The target is a sterol-binding protein from Gammaproteobacteria.

Target sequence: MTTQELIDALIPAVDKFGGFPSSVKFKIGDASVIHVHNKEVVAEDKDASCTITMSLDTMKEIMAGETDAMSAVMEGDVEVEGDTSVAVSVQGLF

Starting nanobody sequence: QVQLQESGGGLVQAGGSLRLSCTTSGFTFSLYSLSWFRQAPGEEREFVGAITPFGGRKYYADSVKGRFTISRDNAKNTFYLQMNSLKTEDTAVYYCAALTVFAFLNDSPDGAVYWGQGTQVTVSS

A model of the two together, with the target as the first chain:
């Protein structure tokens, strides 16, 4: 699974959500860094208002419905840095 | 180019069984939730069932629970609807749909980002 495959799946989700006025950076596993601002989704490691970090396995569990994002944060499987109000809005993607 | 194509529809007697297939191309199959919807004449599309990415969970409308089973074959980019104990009220055009994992696993057609063309299922008494 490549970063571009994740971006391609995120674009329609971000569009249906209405975009993110504050920037969000996703750090997934060792290789994928995705920056989202408004409706732009790019593979760039640049500053963001909120950074969300998780392993690839954690992402797969959330996507499969085997755990939810809030439980993963509480258990330390998802790390949230920066503006937590932005992190709450990311939950609406799910 | 994203494509979803249903097949396997037809005429079947009540109490019978039928298996629908949805063959997909043009997107990373494993990253999407896949759903079946159906539409009878003069009605809105209604949710039938969905399967999450990576084979995690399956969800079904109450009207089909215990009779229908959804599955996916990632190697063939295909997902299936096995329909057992069919009733005349199951008569409809059946559509497969793809939702991103970051979109909603909801029972609304508005959540789908890609749609198939539909296959007719007719259940006679």
């Amino acid at each position: 699974m490549t970063t571009q495959e994740l971006i391609d799946a995120l674009i329609p989700a971000v569009d249906k959500f209405g975009g993110f006025p504050s920037s969000v950076k996703f750090k997934i596993g060792d290789a994928s860094v995705i920056h989202v601002h408004n409706k732009e989704v790019v593979a760039e490691d640049k500053d963001a208002s909120c950074t969300i970090t998780m392993s690839l396995d954690t992402m797969k569990e959330i996507m499969a419905g085997e755990t939810d994002a809030m439980s993963a944060v509480m258990e330390g499987d998802v790390e949230v840095e920066g503006d937590t109000s932005v992190a709450v809005s990311v939950q609406g993607l799910f | 180019q994203v494509q979803l194509q249903e097949s396997g529809g037809g005429l079947v007697q009540a109490g019978g069984s039928l298996r629908l297939s949805c063959t997909t191309s043009g997107f990373t199959f494993s990253l999407y939730s896949l759903s079946w919807f159906r539409q009878a004449p003069g009605e809105e599309r209604e949710f039938v069932g969905a399967i999450t990415p990576f084979g995690g969970r399956k969800y079904y409308a109450d009207s089909v629970k215990g009779r229908f089973t959804i599955s996916r074959d990632n190697a063939k980019n295909t997902f299936y609807l096995q329909m057992n104990s069919l009733k005349t009220e199951d008569t409809a055009v059946y559509y497969c749909a793809a939702l991103t994992v970051f979109a909603f696993l909801n029972d609304s057609p508005d959540g789908a980002v890609y749609w198939g063309q539909g296959t007719q299922v007719t259940v006679s008494s």

Every structure and binding effect described here is computed, not measured.

The first mutant carries G56→D in CDR2 of the nanobody (numbered sequentially along the chain), where glycine only grazes target A64 and E66. Set against the parent, here the starting design, it is predicted to be a far weaker binder. No reliable pose emerges, but aspartate may be repelled by target E66, or the loop may need glycine's flexibility. G56 stays.

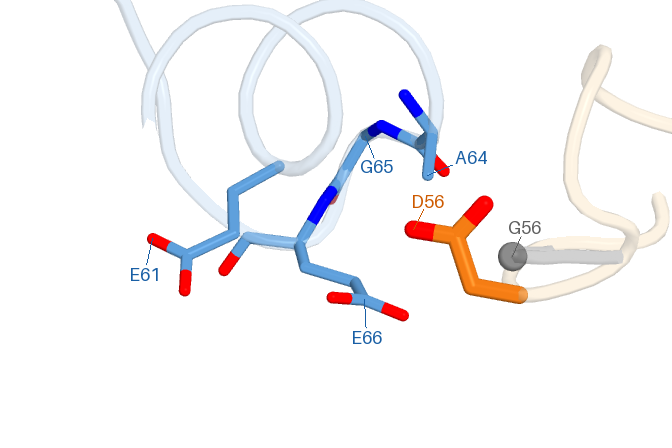
G56→D laid onto the parent's pose near target E61, A64, G65 and E66, with the old side chain gray, the new one orange and target residues blue. In every panel, a dashed line is a polar contact in that particular model; some don't hold up in repeat predictions, and the text doesn't count them.

L31→A shortens a CDR1 leucine that rests against target M1, E5, A9 and M63. As far as predicted binding goes, the substitution is severely detrimental. The mutant cannot be placed with confidence; a methyl group is probably too short to cover this largely nonpolar patch. The parent keeps L31.

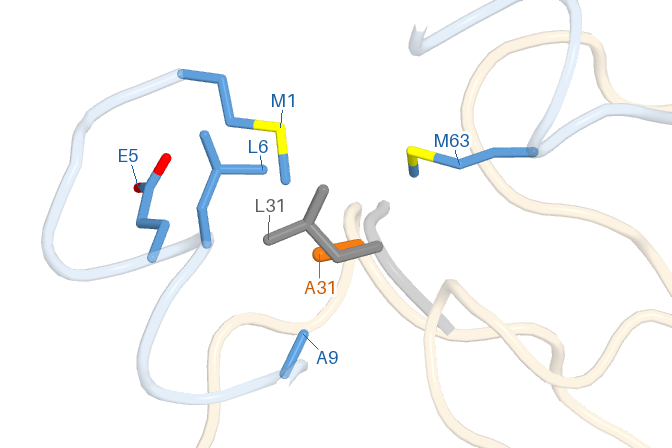
L31→A beside target M1, E5, A9 and M63.

In CDR3, V101→I adds a carbon to a valine that touches target M63. As a variant of the parent, it is a stronger binder in the prediction. Isoleucine keeps that contact and also reaches target A9 and L10, suggesting that it fills a hydrophobic space more completely. This mutant becomes the parent.

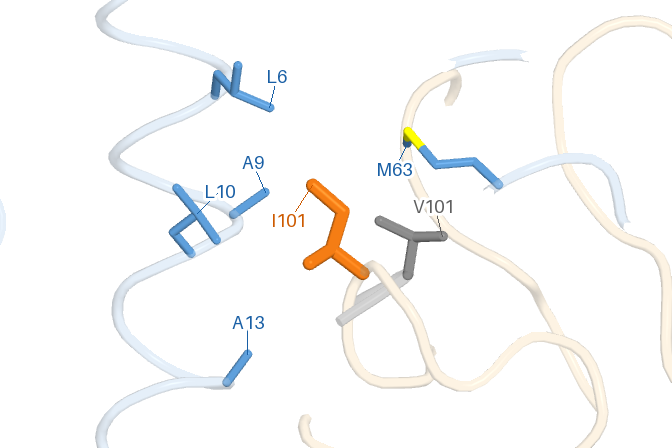
V101→I among target A9, L10 and M63.

V113→W replaces a CDR3 valine lying against target P12 and K16. This mutant, set against the parent, is expected to bind much more weakly. There is no dependable pose to inspect, though the indole ring may be too bulky for the space valine occupies. V113 is retained.

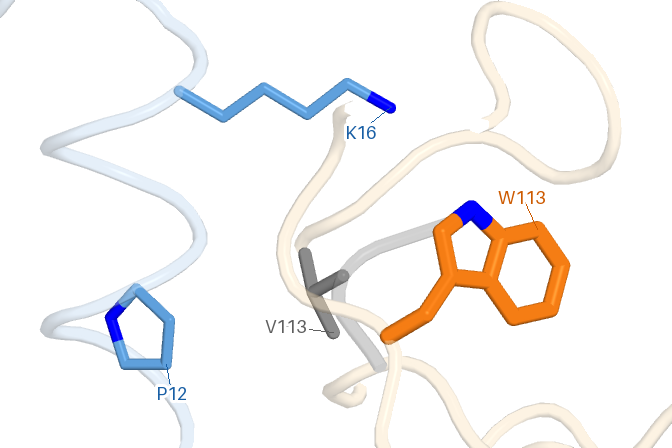
V113→W next to target P12 and K16.

R57→G removes the side chain of a CDR2 arginine that leans on target G65 and hydrogen-bonds to its backbone. For modelled binding, the change is highly detrimental, and R57 stays. The mutant's pose is uncertain. Lost contact and a floppier loop, now with three consecutive glycines, could both contribute.

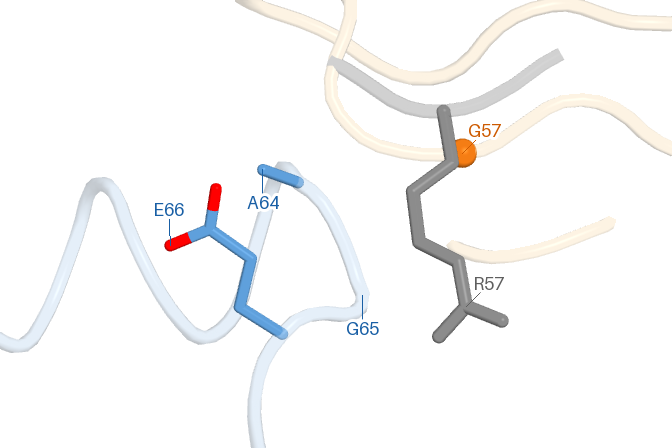
R57→G near target A64, G65 and E66.

L31→I exchanges leucine, which touches target M1, E5 and M63 in the current parent, for its isomer. The resulting variant is a weaker predicted binder and is set aside. Isoleucine holds only target M1, and binder F104 loses contact with target G65. As with alanine, the likely problem is reach: leucine branches farther from the backbone.

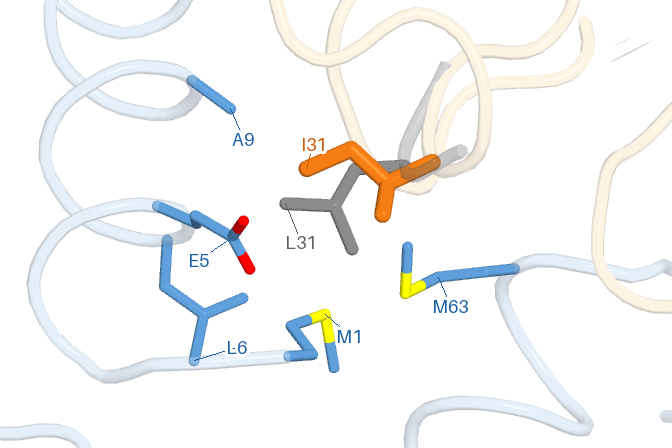
L31→I beside target M1, E5 and M63.

F104→S puts a small polar residue in place of a CDR3 phenylalanine that sits against target G65. Compared with the parent, the mutant is computed to be a stronger binder. Serine merely brushes target F94, so new contacts do not explain the gain; perhaps the ring fits awkwardly against the target loop. S104 is carried forward.

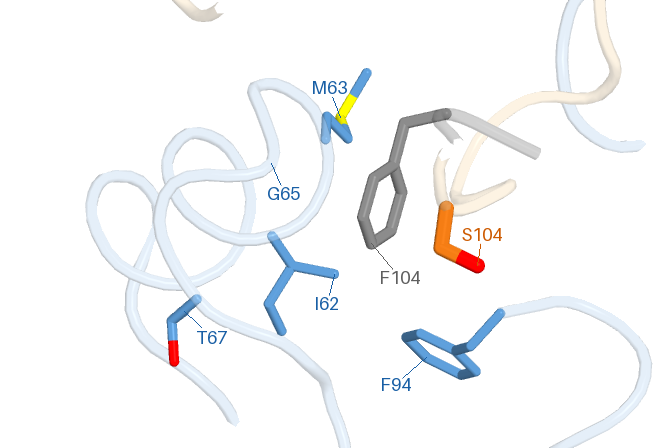
F104→S near target M63, G65 and F94.

T100→A trims a CDR3 threonine in contact with target A13. In terms of predicted binding, the substitution is beneficial. Alanine still touches target A13, and binder A103 regains a backbone hydrogen bond to target L93, present at the start but missing in the parent. A smaller side chain plausibly lets the loop settle closer. A100 joins the parent.

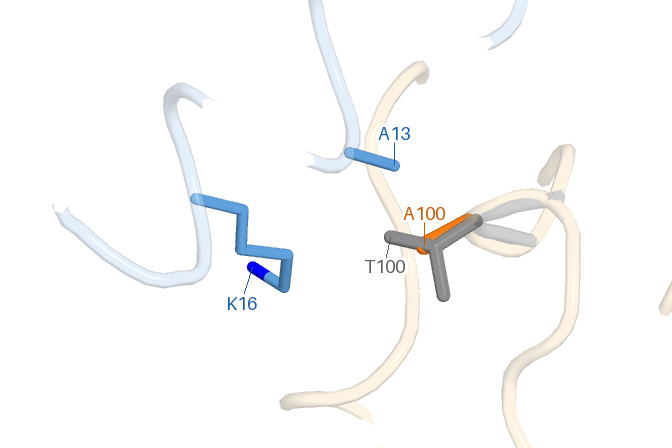
T100→A beside target A13 and K16.

R57→W changes an arginine that, in this parent, only skims target A64, G65 and E66. As a variant of the parent, it is modelled as a weaker binder. Tryptophan lies against target G65 and hydrogen-bonds to its backbone, so the contacts do not account for the loss. Both glycine and tryptophan remove a positive charge near target E66, which may matter. R57 remains.

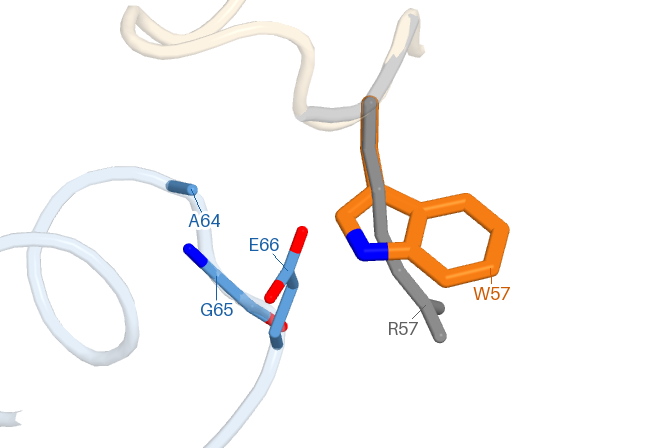
R57→W near target A64, G65 and E66.

T28→I alters a CDR1 threonine that touches target E5. Set against the parent, the mutant is predicted to bind more weakly, and T28 is kept. Isoleucine touches the same glutamate, leaving the cause unclear, although a small hydroxyl-bearing residue may suit a charged neighbor better than a hydrocarbon does.

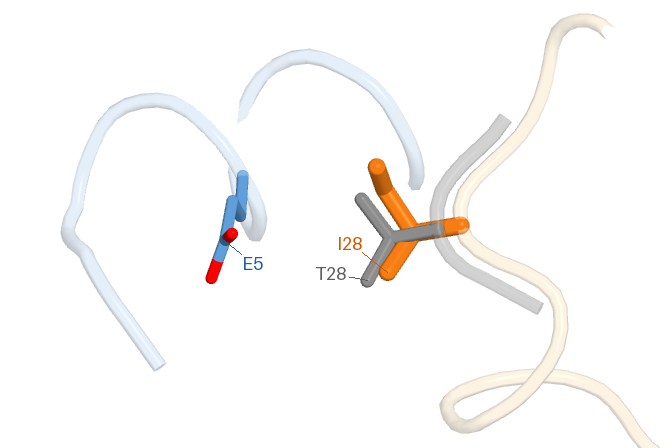
T28→I next to target E5.

T52→R lengthens a CDR2 residue that rests on target A64 and hydrogen-bonds to its backbone. As far as computed binding goes, the substitution is about neutral. Arginine still touches target A64 but bonds to the backbone of target M63, while binder R57 gains a backbone hydrogen bond with target A64. The two arrangements seem comparable, and the parent keeps T52.

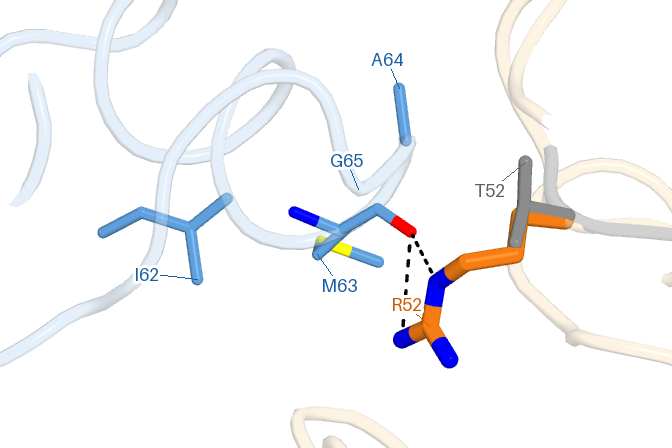
T52→R alongside target M63, A64 and G65.

A100→I enlarges the alanine facing target A13. This variant of the parent is expected to be a weaker binder. Isoleucine meets target K16 and L93 instead, and the hydrogen bond between binder A103 and target L93 disappears. Together with threonine, this suggests that a β-branched side chain crowds the site. A100 stays.

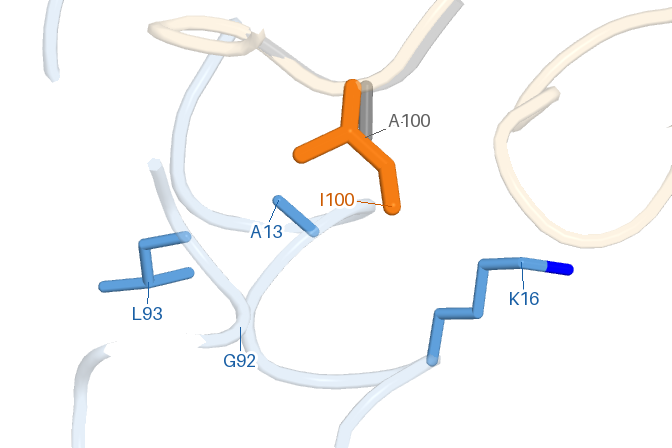
A100→I among target A13, K16 and L93.

G111→M adds a flexible side chain to a CDR3 glycine in glancing contact with target K16. The mutant, set against the parent, is a roughly equivalent binder in the prediction and is not adopted. Methionine scarcely engages that lysine either. Binder A103 again loses its bond to target L93, so that bond alone is unlikely to explain the results at position 100.

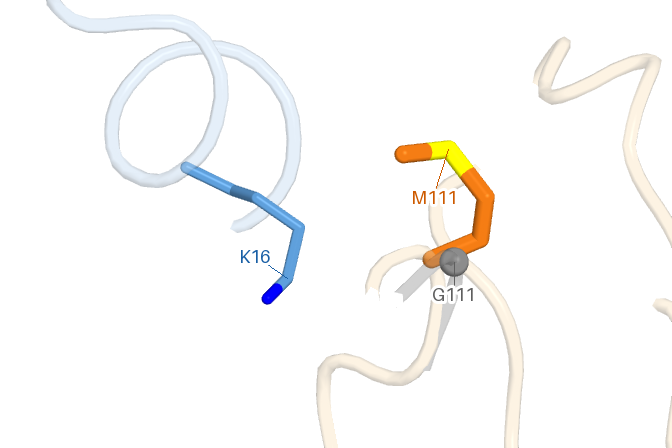
G111→M near target K16.

I101→W places an indole where isoleucine nestles against target A9, L10 and M63. For predicted binding, it is strongly detrimental. Tryptophan keeps these contacts and adds target L6, and binder F54 picks up target M1. However, binder F102 loses target L10, and binder A103 loses its bond to target L93. The site apparently accepts the step from valine to isoleucine, while a large ring displaces its neighbors. I101 is retained.

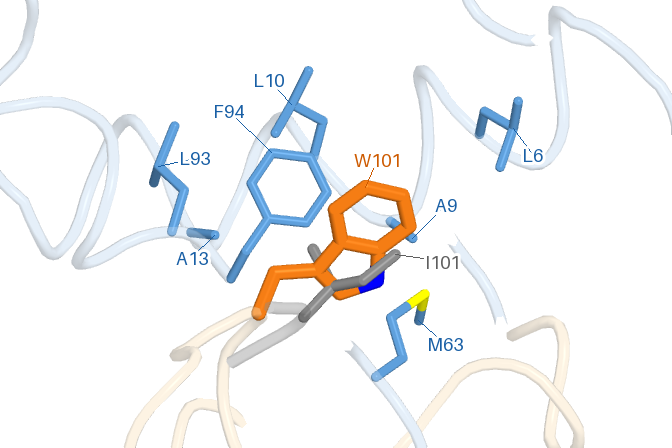
I101→W among target L6, A9, L10 and M63.

Y114→E swaps a CDR3 tyrosine lying on target P12 for an acidic residue. As a variant of the parent, it is computed to be a far weaker binder. Glutamate makes no lasting contact with the target. Aromatic rings stack well on proline, and a charged carboxylate is probably a poor replacement. Y114 stays.

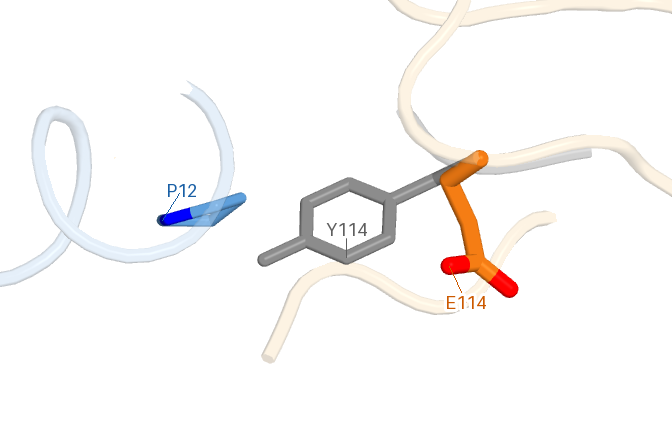
Y114→E next to target P12.

F102→Y adds a hydroxyl to a CDR3 ring surrounded by target L10, M59, M63 and F94. Against the parent, this mutant is predicted to be a much weaker binder. The pose shifts, leaving tyrosine against target L93. Binder L31 loses target M63, binder Y114 loses target P12, and binder A103 loses its bond to target L93. Burying a hydroxyl in this nonpolar pocket is probably too costly, and F102 is kept.

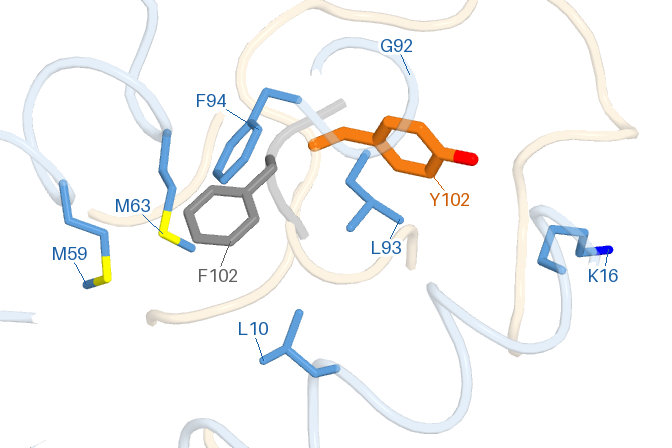
F102→Y with target L10, M59, M63, L93 and F94.

The best design combines T100→A, V101→I and F104→S. It has a confidently modelled interface and is predicted to bind far better than the starting nanobody.

Final sequence: QVQLQESGGGLVQAGGSLRLSCTTSGFTFSLYSLSWFRQAPGEEREFVGAITPFGGRKYYADSVKGRFTISRDNAKNTFYLQMNSLKTEDTAVYYCAALAIFASLNDSPDGAVYWGQGTQVTVSS

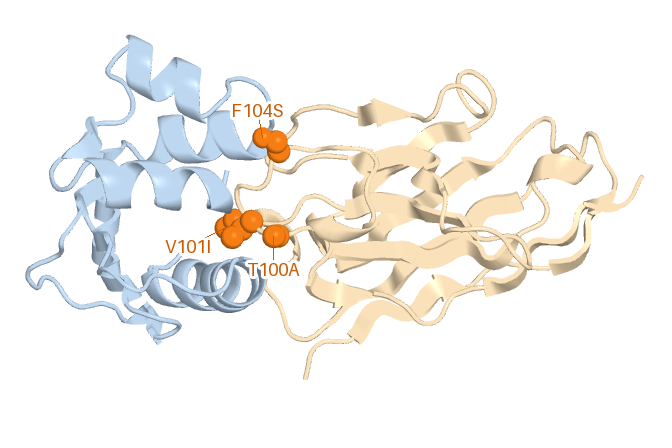
The final complex, with the target pale blue, the binder pale orange and the side chains of binder A100, I101 and S104 as orange spheres.

The predictions favor closely fitted nonpolar side chains against this target's helices. At the center, they call for phenylalanine at binder position 102, among target L10, M59, M63 and F94, and isoleucine at 101, against target A9, L10 and M63. Leucine at binder 31 covers target M1, E5 and M63, while a compact valine at 113 and an aromatic tyrosine at 114 meet target P12. Small residues do best at binder positions 100 and 104. Around the edge, the preferred binder residues are polar T28, flexible G56 and positively charged R57, whereas positions 52 and 111 tolerate the larger residues tried. The changes to avoid in the binder are tryptophan at 57, 101 or 113, a hydroxyl on the ring at 102, acids at 56 or 114, β-branching at 31 or 100, isoleucine at 28, and truncation at 31 or 57.